# Designing a nanobody against GrpE

The target is protein GrpE from Anaerolineae: MLKSKKDSNNDPAHEEGETIPEEEKLHPTDGTASDQDTETAEETQETTDEQAQLMAELNEARAEAQEYLDGWQRARAEFANYKKRVERENQDSYKRVTGDILSRYLNVIDDLELALKEQPQEGDAGAWAKGIELIYQKLLGMLETEGVKRIQAEGETFDPLLHEALSHEESSEHEDGQIIDVIRQGYKMDERVLRPALVRVAK

The starting nanobody, numbered sequentially like the target: EVQLVESGGGQVETGGSLRLSCQASGSISSIFLMAWFRQRPGKEREFVATIIRILGTKTYGSSVKGRFTISRDNAKSTVYLQMNSLKPEDTAVYYCYALYGDSASWGQGTQVTVSS

The two are predicted to dock like this:
Amino acid sequence: MLKSKKDSNNDPAHEEGETIPEEEKLHPTDGTASDQDTETAEETQETTDEQAQLMAELNEARAEAQEYLDGWQRARAEFANYKKRVERENQDSYKRVTGDILSRYLNVIDDLELALKEQPQEGDAGAWAKGIELIYQKLLGMLETEGVKRIQAEGETFDPLLHEALSHEESSEHEDGQIIDVIRQGYKMDERVLRPALVRVAK
Amino acid sequence: EVQLVESGGGQVETGGSLRLSCQASGSISSIFLMAWFRQRPGKEREFVATIIRILGTKTYGSSVKGRFTISRDNAKSTVYLQMNSLKPEDTAVYYCYALYGDSASWGQGTQVTVSS
Repeated sequence: MLKSKKDSNNDPAHEEGETIPEEEKLHPTDGTASDQDTETAEETQETTDEQAQLMAELNEARAEAQEYLDGWQRARAEFANYKKRVERENQDSYKRVTGDILSRYLNVIDDLELALKEQPQEGDAGAWAKGIELIYQKLLGMLETEGVKRIQAEGETFDPLLHEALSHEESSEHEDGQIIDVIRQGYKMDERVLRPALVRVAK
Repeated sequence: EVQLVESGGGQVETGGSLRLSCQASGSISSIFLMAWFRQRPGKEREFVATIIRILGTKTYGSSVKGRFTISRDNAKSTVYLQMNSLKPEDTAVYYCYALYGDSASWGQGTQVTVSS
């Protein structure tokens, strides 16, 4: 069985057999000088072998530490990337949900806008209607705070990305492809069209 | 969902009159506007008239303005098209249309034939 020195996967890495080439560990010359020289050589060899063993253990510990550091750095990068992804997904989800909710109320805004087109202009009724118009403008301002803006359609050229044609009609007063009239306003939230403007288009 | 049923089509001579009806059913409280379109033989479907539910604002296509009148009976959820001074070129299948929320419905169409 492996002499109890290297059976762990956490040992310092090193390359070499476990034997160190020894020049003859005993080389008798003089009894005393040979013994002293041999003993001194053996002590130097043992000290060198102990230093080599300590260095091998140190290098193995350093390699293991480096693997843990690399793993920690990789995990940290993965977590940072995860955090960025979750934050982006949350922002996208907020915009999607907000757009869906606000889309449900566009028909109420349509009705209010149409009522204001017929508003009285003078007298007590006119003053009251002007107050209602201010409330309507406040509502539009709240939509704009959430990023919801009216699609520009009046006087524009028909764009199928922004507008939906109710009809194509001959018109002596408009060029081909020009919007004649806006039947129902459209709204967008950034690049997302919540509802296209419904228009009559000249042909 | 909104369902539309037209009626009142038929044959009439030049200069005559007809009245078309379109009854809506289903989610009628969500209707933003109702309209009439027509498809003349060999032509694409074309706009005739609209009536917007709130306040009853009306809009007409140029070829029928002054001769056709759109109206409504909210109690019956019905929209009418009174066609006067009919001409042979008014011969078409007339379709009722309703816009509600983000959806639209078409009726099955009713034939109007104006003979010379």

All structures and outcomes here are computed rather than measured, with each effect inferred by comparing predicted interfaces.

## The binder's loops and the target's helical face

Is modelled binding preserved with L55G, in CDR2?

Prediction: preserved and improved. The binder's Leu55 rests against the target's helical residues Ala115 and Glu118, while glycine makes no lasting contact. Since losing these contacts helps, leucine may be crowding the helix. This variant becomes the reference, the best design so far and the base for further substitutions.

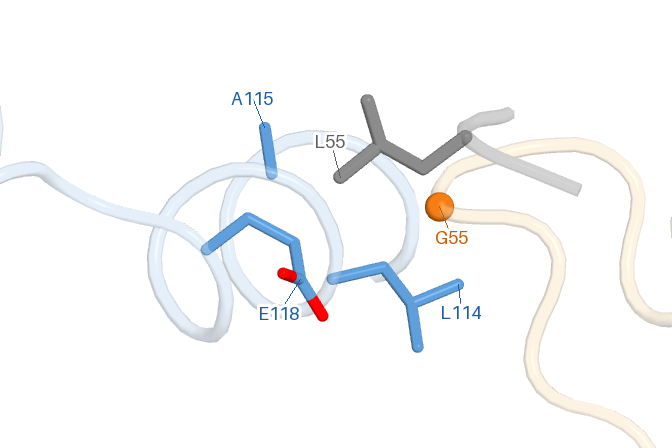
L55G near the target's Leu114, Ala115 and Glu118, with the old side chain gray, the new one orange and target residues blue. Here and below, any dashes link polar atoms that lie close in one sampled model; some don't hold up in repeat predictions, and the text doesn't count them.

Is D102N, in CDR3, expected to raise or lower affinity?

Prediction: neither. Aspartate and asparagine both only graze the target's Arg184 and Arg195, so the negative charge seems to contribute little here. The reference keeps Asp102.

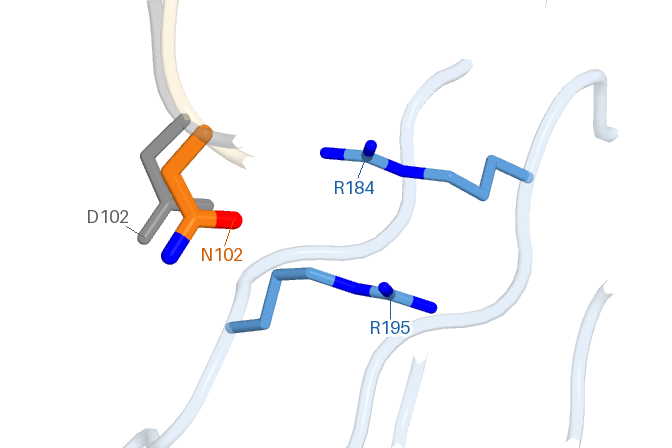
D102N beside the target's Arg184 and Arg195.

If we introduce F32W in CDR1, does predicted binding go down?

Prediction: yes, it drops. The binder's Phe32 lies against the target's Asp110, Leu114 and Arg184, spanning helix and strand. Tryptophan keeps these contacts, adds the target's Ile183 and hydrogen-bonds to its Asp111. The added contacts do not explain the loss, though the larger ring may fit awkwardly. Phe32 stays.

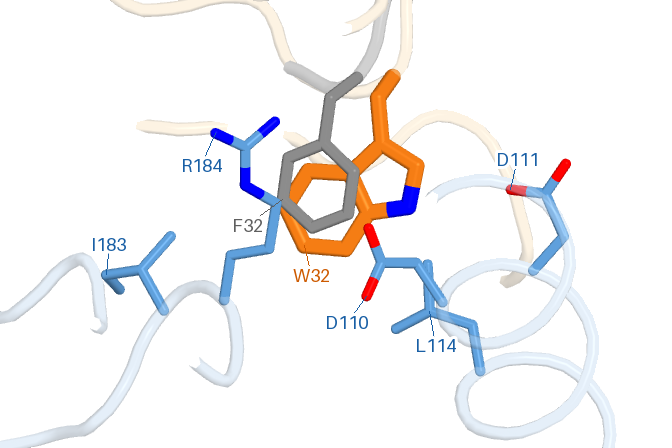
F32W among the target's Asp110, Asp111, Leu114, Ile183 and Arg184.

What does I54R, in CDR2, do to target engagement?

Prediction: probably weakens it. The binder's Ile54 sits snugly against the target's Asp111, Leu114 and Ala115. With arginine, the complex cannot be modelled reliably, so its contacts are unknown. A long, charged side chain may suit this largely nonpolar patch poorly, and Ile54 stays.

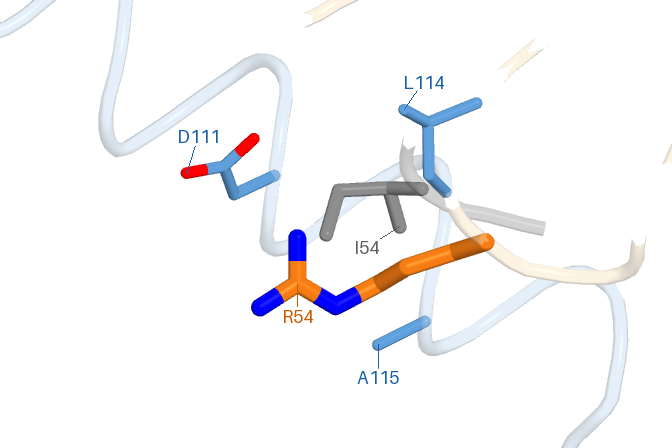
I54R with the target's Asp111, Leu114 and Ala115.

## The target's strands and the neighboring helix

Would the D102E variant outcompete the reference?

Prediction: plausibly not; they look evenly matched. The longer glutamate turns the binder's glancing contacts into a salt bridge with the target's Arg184 and packing against its Arg195. Exposed charge pairs can gain little over contact with water, which may explain the tie. Asp102 stays.

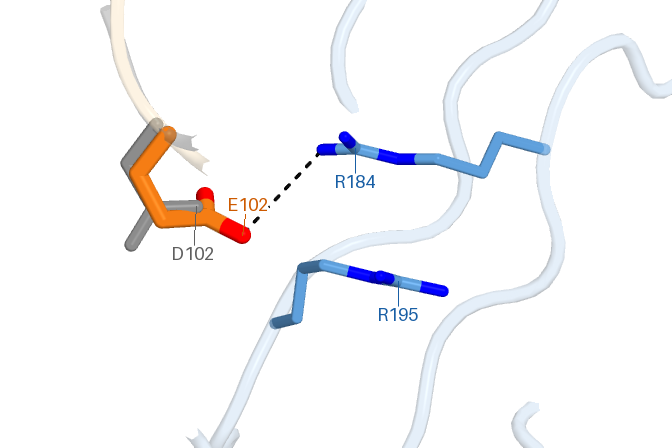
D102E beside the target's Arg184 and Arg195.

Does modelled binding survive L33F, in CDR1?

Prediction: yes, essentially unchanged. The binder's Leu33 only brushes the target's Ile183 and Leu198, whereas phenylalanine settles against both and reaches its Leu166. This hydrophobic patch apparently has room for a ring without rewarding it. Leu33 stays.

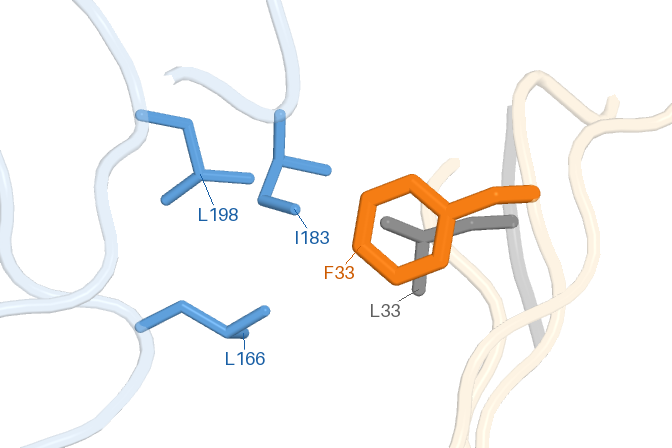
L33F with the target's Leu166, Ile183 and Leu198.

Should G101N, in CDR3, enhance or reduce affinity?

Prediction: it is expected to do neither. Glycine and asparagine make the same hydrogen bond from the binder's backbone to the target's Arg184. That bond needs no side chain, which probably explains the tolerance. Gly101 stays.

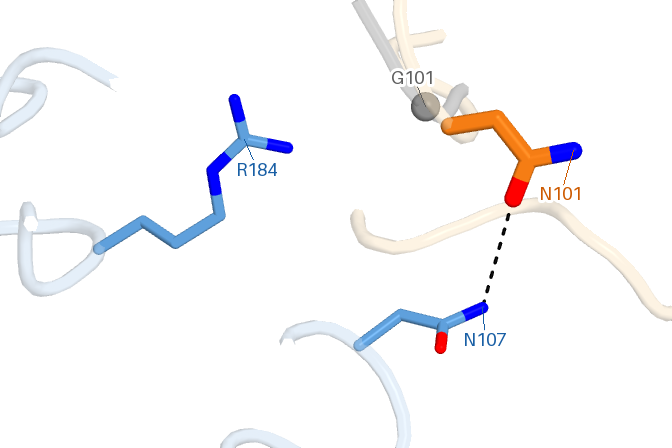
G101N near the target's Asn107 and Arg184.

Does predicted binding fall if we make I54S?

Prediction: yes, it falls. Of isoleucine's three partners on the target, serine keeps Leu114 but loses Asp111 and Ala115. Together with the arginine variant, this suggests that the binder needs a medium-sized hydrophobic side chain here. Ile54 stays.

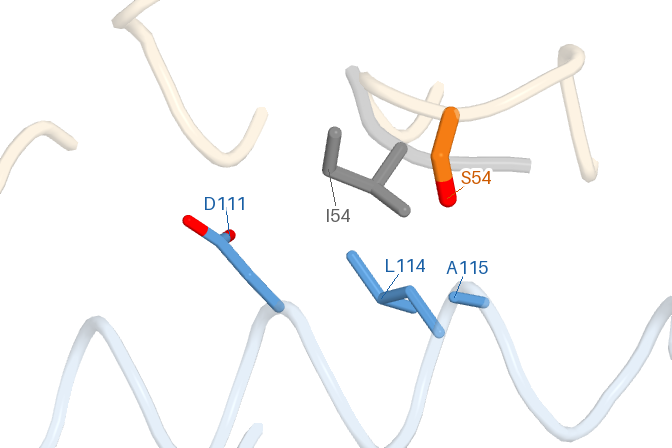
I54S with the target's Asp111, Leu114 and Ala115.

How does A104K, in CDR3, affect target engagement?

Prediction: probably strengthens it. The binder's Ala104 has no stable contact, but lysine reaches the target's Glu164, on a strand, and forms a salt bridge. The benefit may come from anchoring the loop to a previously unused partner. The new reference carries L55G and A104K.

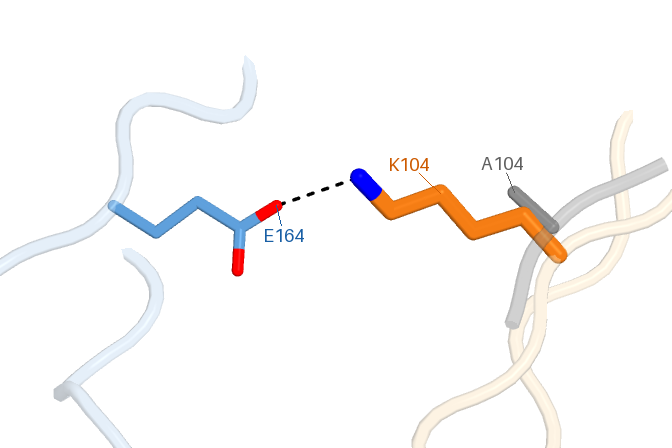
A104K and the target's Glu164.

## CDR1 and CDR2

Would the G55I variant beat the reference for the target?

Prediction: no, it would plausibly lose. Glycine scarcely meets the target's Glu118, while isoleucine presses against its Leu114, Ala115 and Glu118. Meanwhile, three other contacts disappear: binder Phe32 with target Ile183, binder Ile54 with target Leu114, and the salt bridge from binder Arg53 to target Asp111. As with leucine, hydrophobic bulk here seems to hinder a close fit. Gly55 stays.

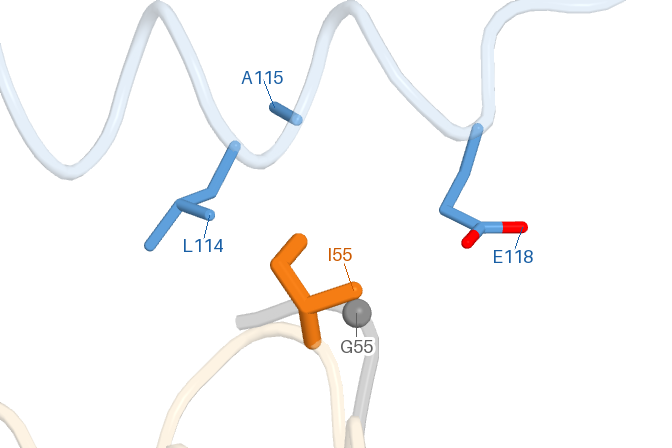
G55I against the target's Leu114, Ala115 and Glu118.

Is modelled binding retained when F32L and R53Y are combined?

Prediction: no, it is greatly reduced. The pair removes the binder's ring against the target's Asp110, Leu114, Ile183 and Arg184, along with the positive charge that pairs with its Asp111. No dependable arrangement of the complex emerges. Either substitution could be responsible, and neither is kept.

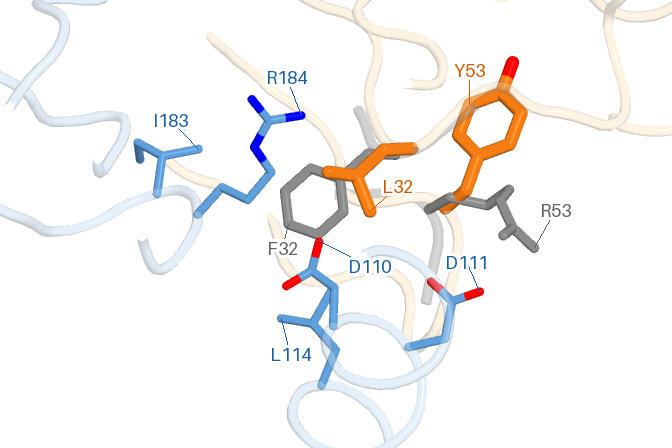
F32L and R53Y with the target's Asp110, Asp111, Leu114, Ile183 and Arg184.

Is T59N, in CDR2, expected to be affinity-enhancing or affinity-reducing?

Prediction: neither. The binder's Thr59 leans on the target's Arg200, while asparagine only skims Arg200 and the target's Asp181 and Ile183. The backbone of the binder's Tyr60 gains a hydrogen bond to Arg200, perhaps offsetting the looser packing. Thr59 stays.

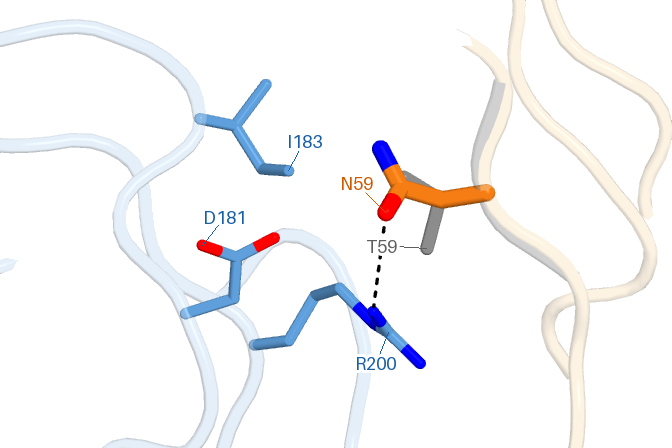
T59N near the target's Asp181, Ile183 and Arg200.

If we introduce L33I, does predicted binding go down?

Prediction: yes, sharply. Leucine lightly touches the target's Ile183 and Leu198, and isoleucine keeps only the former. The binder also loses Phe32's packing on target Ile183 and a salt bridge that its Asp102 makes to target Arg184 in the current reference. Unlike leucine and the tolerated phenylalanine, isoleucine branches next to the backbone, which may shift neighboring residues. Leu33 stays.

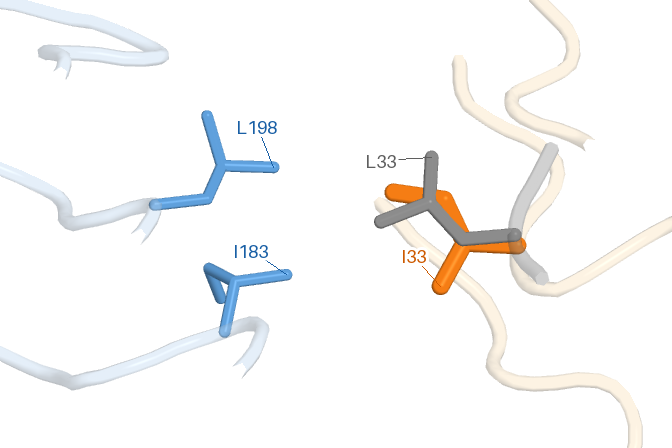
L33I with the target's Ile183 and Leu198.

What follows for target engagement from F32L together with K58P?

Prediction: probably much weaker engagement, with no reliable model of the complex. The binder again gives up the Phe32 ring. Its Lys58, in CDR2, has no persistent target contact, but proline could distort the backbone there. F32L is common to two large losses, which casts suspicion on it, although it is never tested alone. Neither substitution is kept.

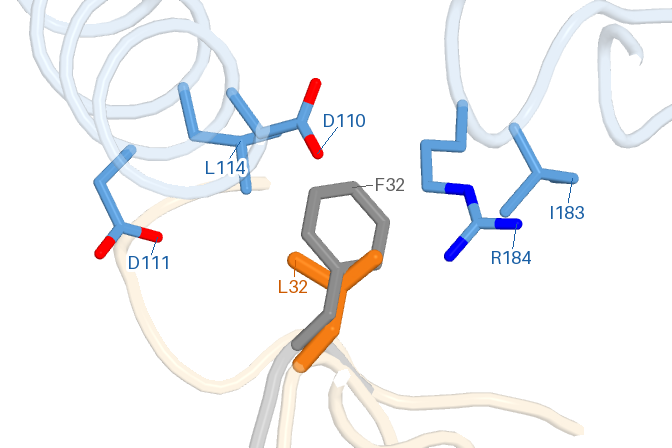
F32L among the target's Asp110, Asp111, Leu114, Ile183 and Arg184.

Would a variant with F32Y and G55N outcompete the reference?

Prediction: yes, plausibly it would. Tyrosine keeps the ring's contacts with the target's Asp110, Leu114 and Arg184, and trades packing on its Ile183 for a hydrogen bond to that residue's backbone. Where glycine only grazed the target's Glu118, asparagine nestles against its Leu114 and hydrogen-bonds to the backbone there. The binder's Ile54 loses contact with target Ala115.

The two new bonds may outweigh the lost packing, but neither substitution can be credited alone. Both join A104K in the new reference.

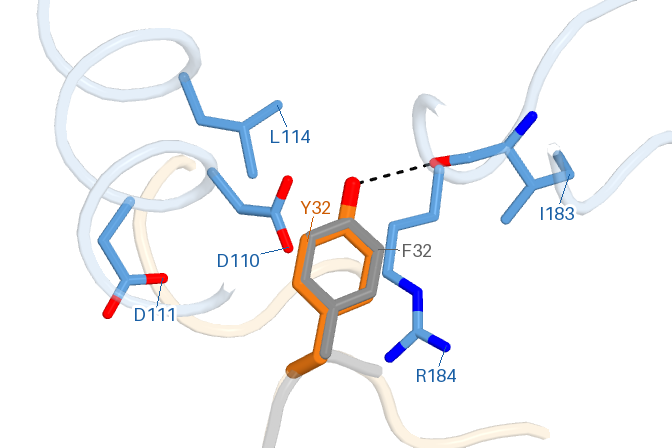
F32Y among the target's Asp110, Asp111, Leu114, Ile183 and Arg184.

## CDR3 and the adjoining loops

Is modelled binding preserved with Y97L and L99K, both in CDR3?

Prediction: no, it is reduced. The binder's Tyr97 lies against the target's loop residue Leu166, which leucine hardly reaches. At binder position 99, lysine exchanges leucine's packing on target Arg184 for a salt bridge with target Glu164 and contact with target Leu198.

The binder's Tyr32 gains a hydrogen bond to target Arg184, but loses its contacts with target Asp110 and Leu114 and its bond to the Ile183 backbone. The pair seems to unsettle the interface beyond CDR3, and neither substitution is kept.

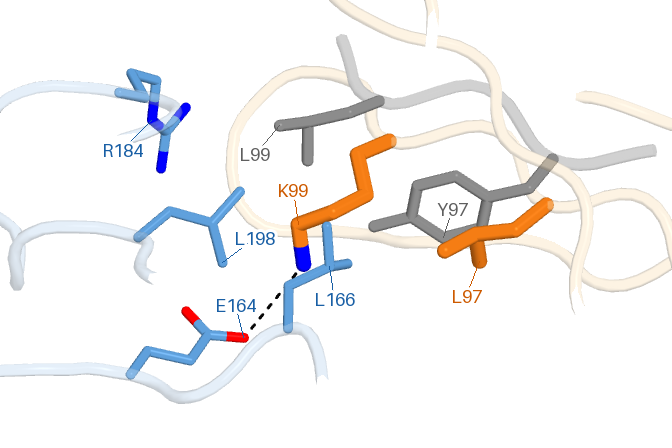
Y97L and L99K with the target's Glu164, Leu166, Arg184 and Leu198.

Should I28T, in CDR1, raise or lower affinity?

Prediction: neither is expected. Binder position 28 has no consistent target contact as isoleucine or threonine, so its polarity probably matters little to the interface. Ile28 stays.

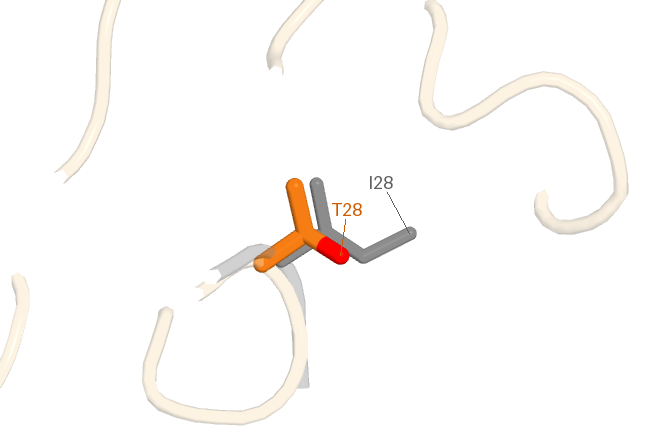
I28T, with no target residue close enough to be drawn.

Does predicted binding drop if we make I52T in CDR2?

Prediction: no, it goes up. Isoleucine and the smaller, more polar threonine both rest on the target's Leu114, so the contacts do not explain the gain. This variant becomes the reference.

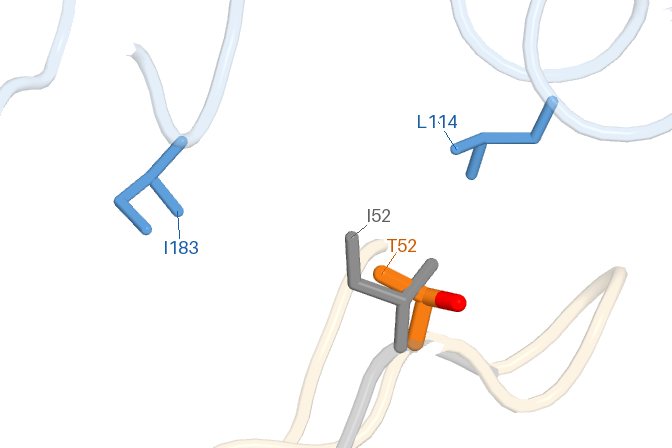
I52T near the target's Leu114 and Ile183.

## The whole interface

The best design overall carries F32Y, I52T, G55N (originally Leu55) and A104K. Its interface is modelled with confidence, and it is predicted to be far better than the starting design.

Its sequence is: EVQLVESGGGQVETGGSLRLSCQASGSISSIYLMAWFRQRPGKEREFVATITRINGTKTYGSSVKGRFTISRDNAKSTVYLQMNSLKPEDTAVYYCYALYGDSKSWGQGTQVTVSS

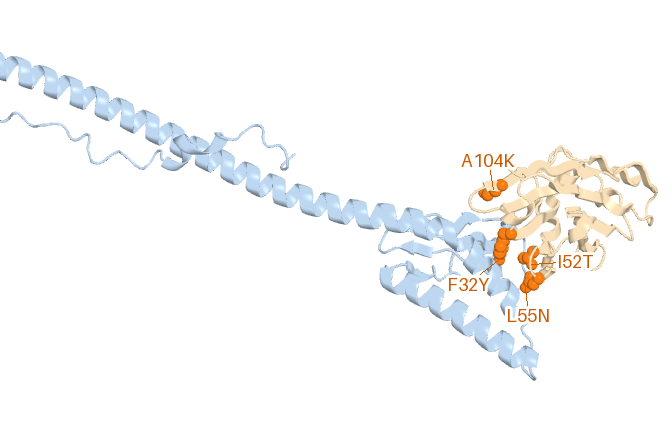
The final complex, with the target pale blue, the binder pale orange and side chains that differ from the start as orange spheres.

On the target's helix, the predictions favor a close fit around Leu114. That means a single aromatic ring at binder position 32, threonine at 52 and hydrophobic Ile54, with Arg53 pairing with the target's Asp111. Binder position 55 does best with glycine or, alongside Tyr32, asparagine. In that combination, both residues hydrogen-bond to the target's backbone.

Across the strands and adjoining loop, the favored design covers the target's Leu166 with Tyr97 and the framework residues Phe37 and Phe47. The binder's Leu99 and Gly101 backbone hold target Arg184, its Phe47 and Thr59 meet target Arg200, and its positively charged Lys104 pairs with target Glu164. The substitutions tried at binder positions 28, 59, 101 and 102 make little difference.

The predictions argue against leucine or isoleucine at binder position 55, arginine or serine at 54, isoleucine at 33 and tryptophan at 32. They also disfavor both pairs containing F32L, and Y97L with L99K. For this target, they favor additions that leave the existing fit intact, since extra contacts alone often bring no improvement.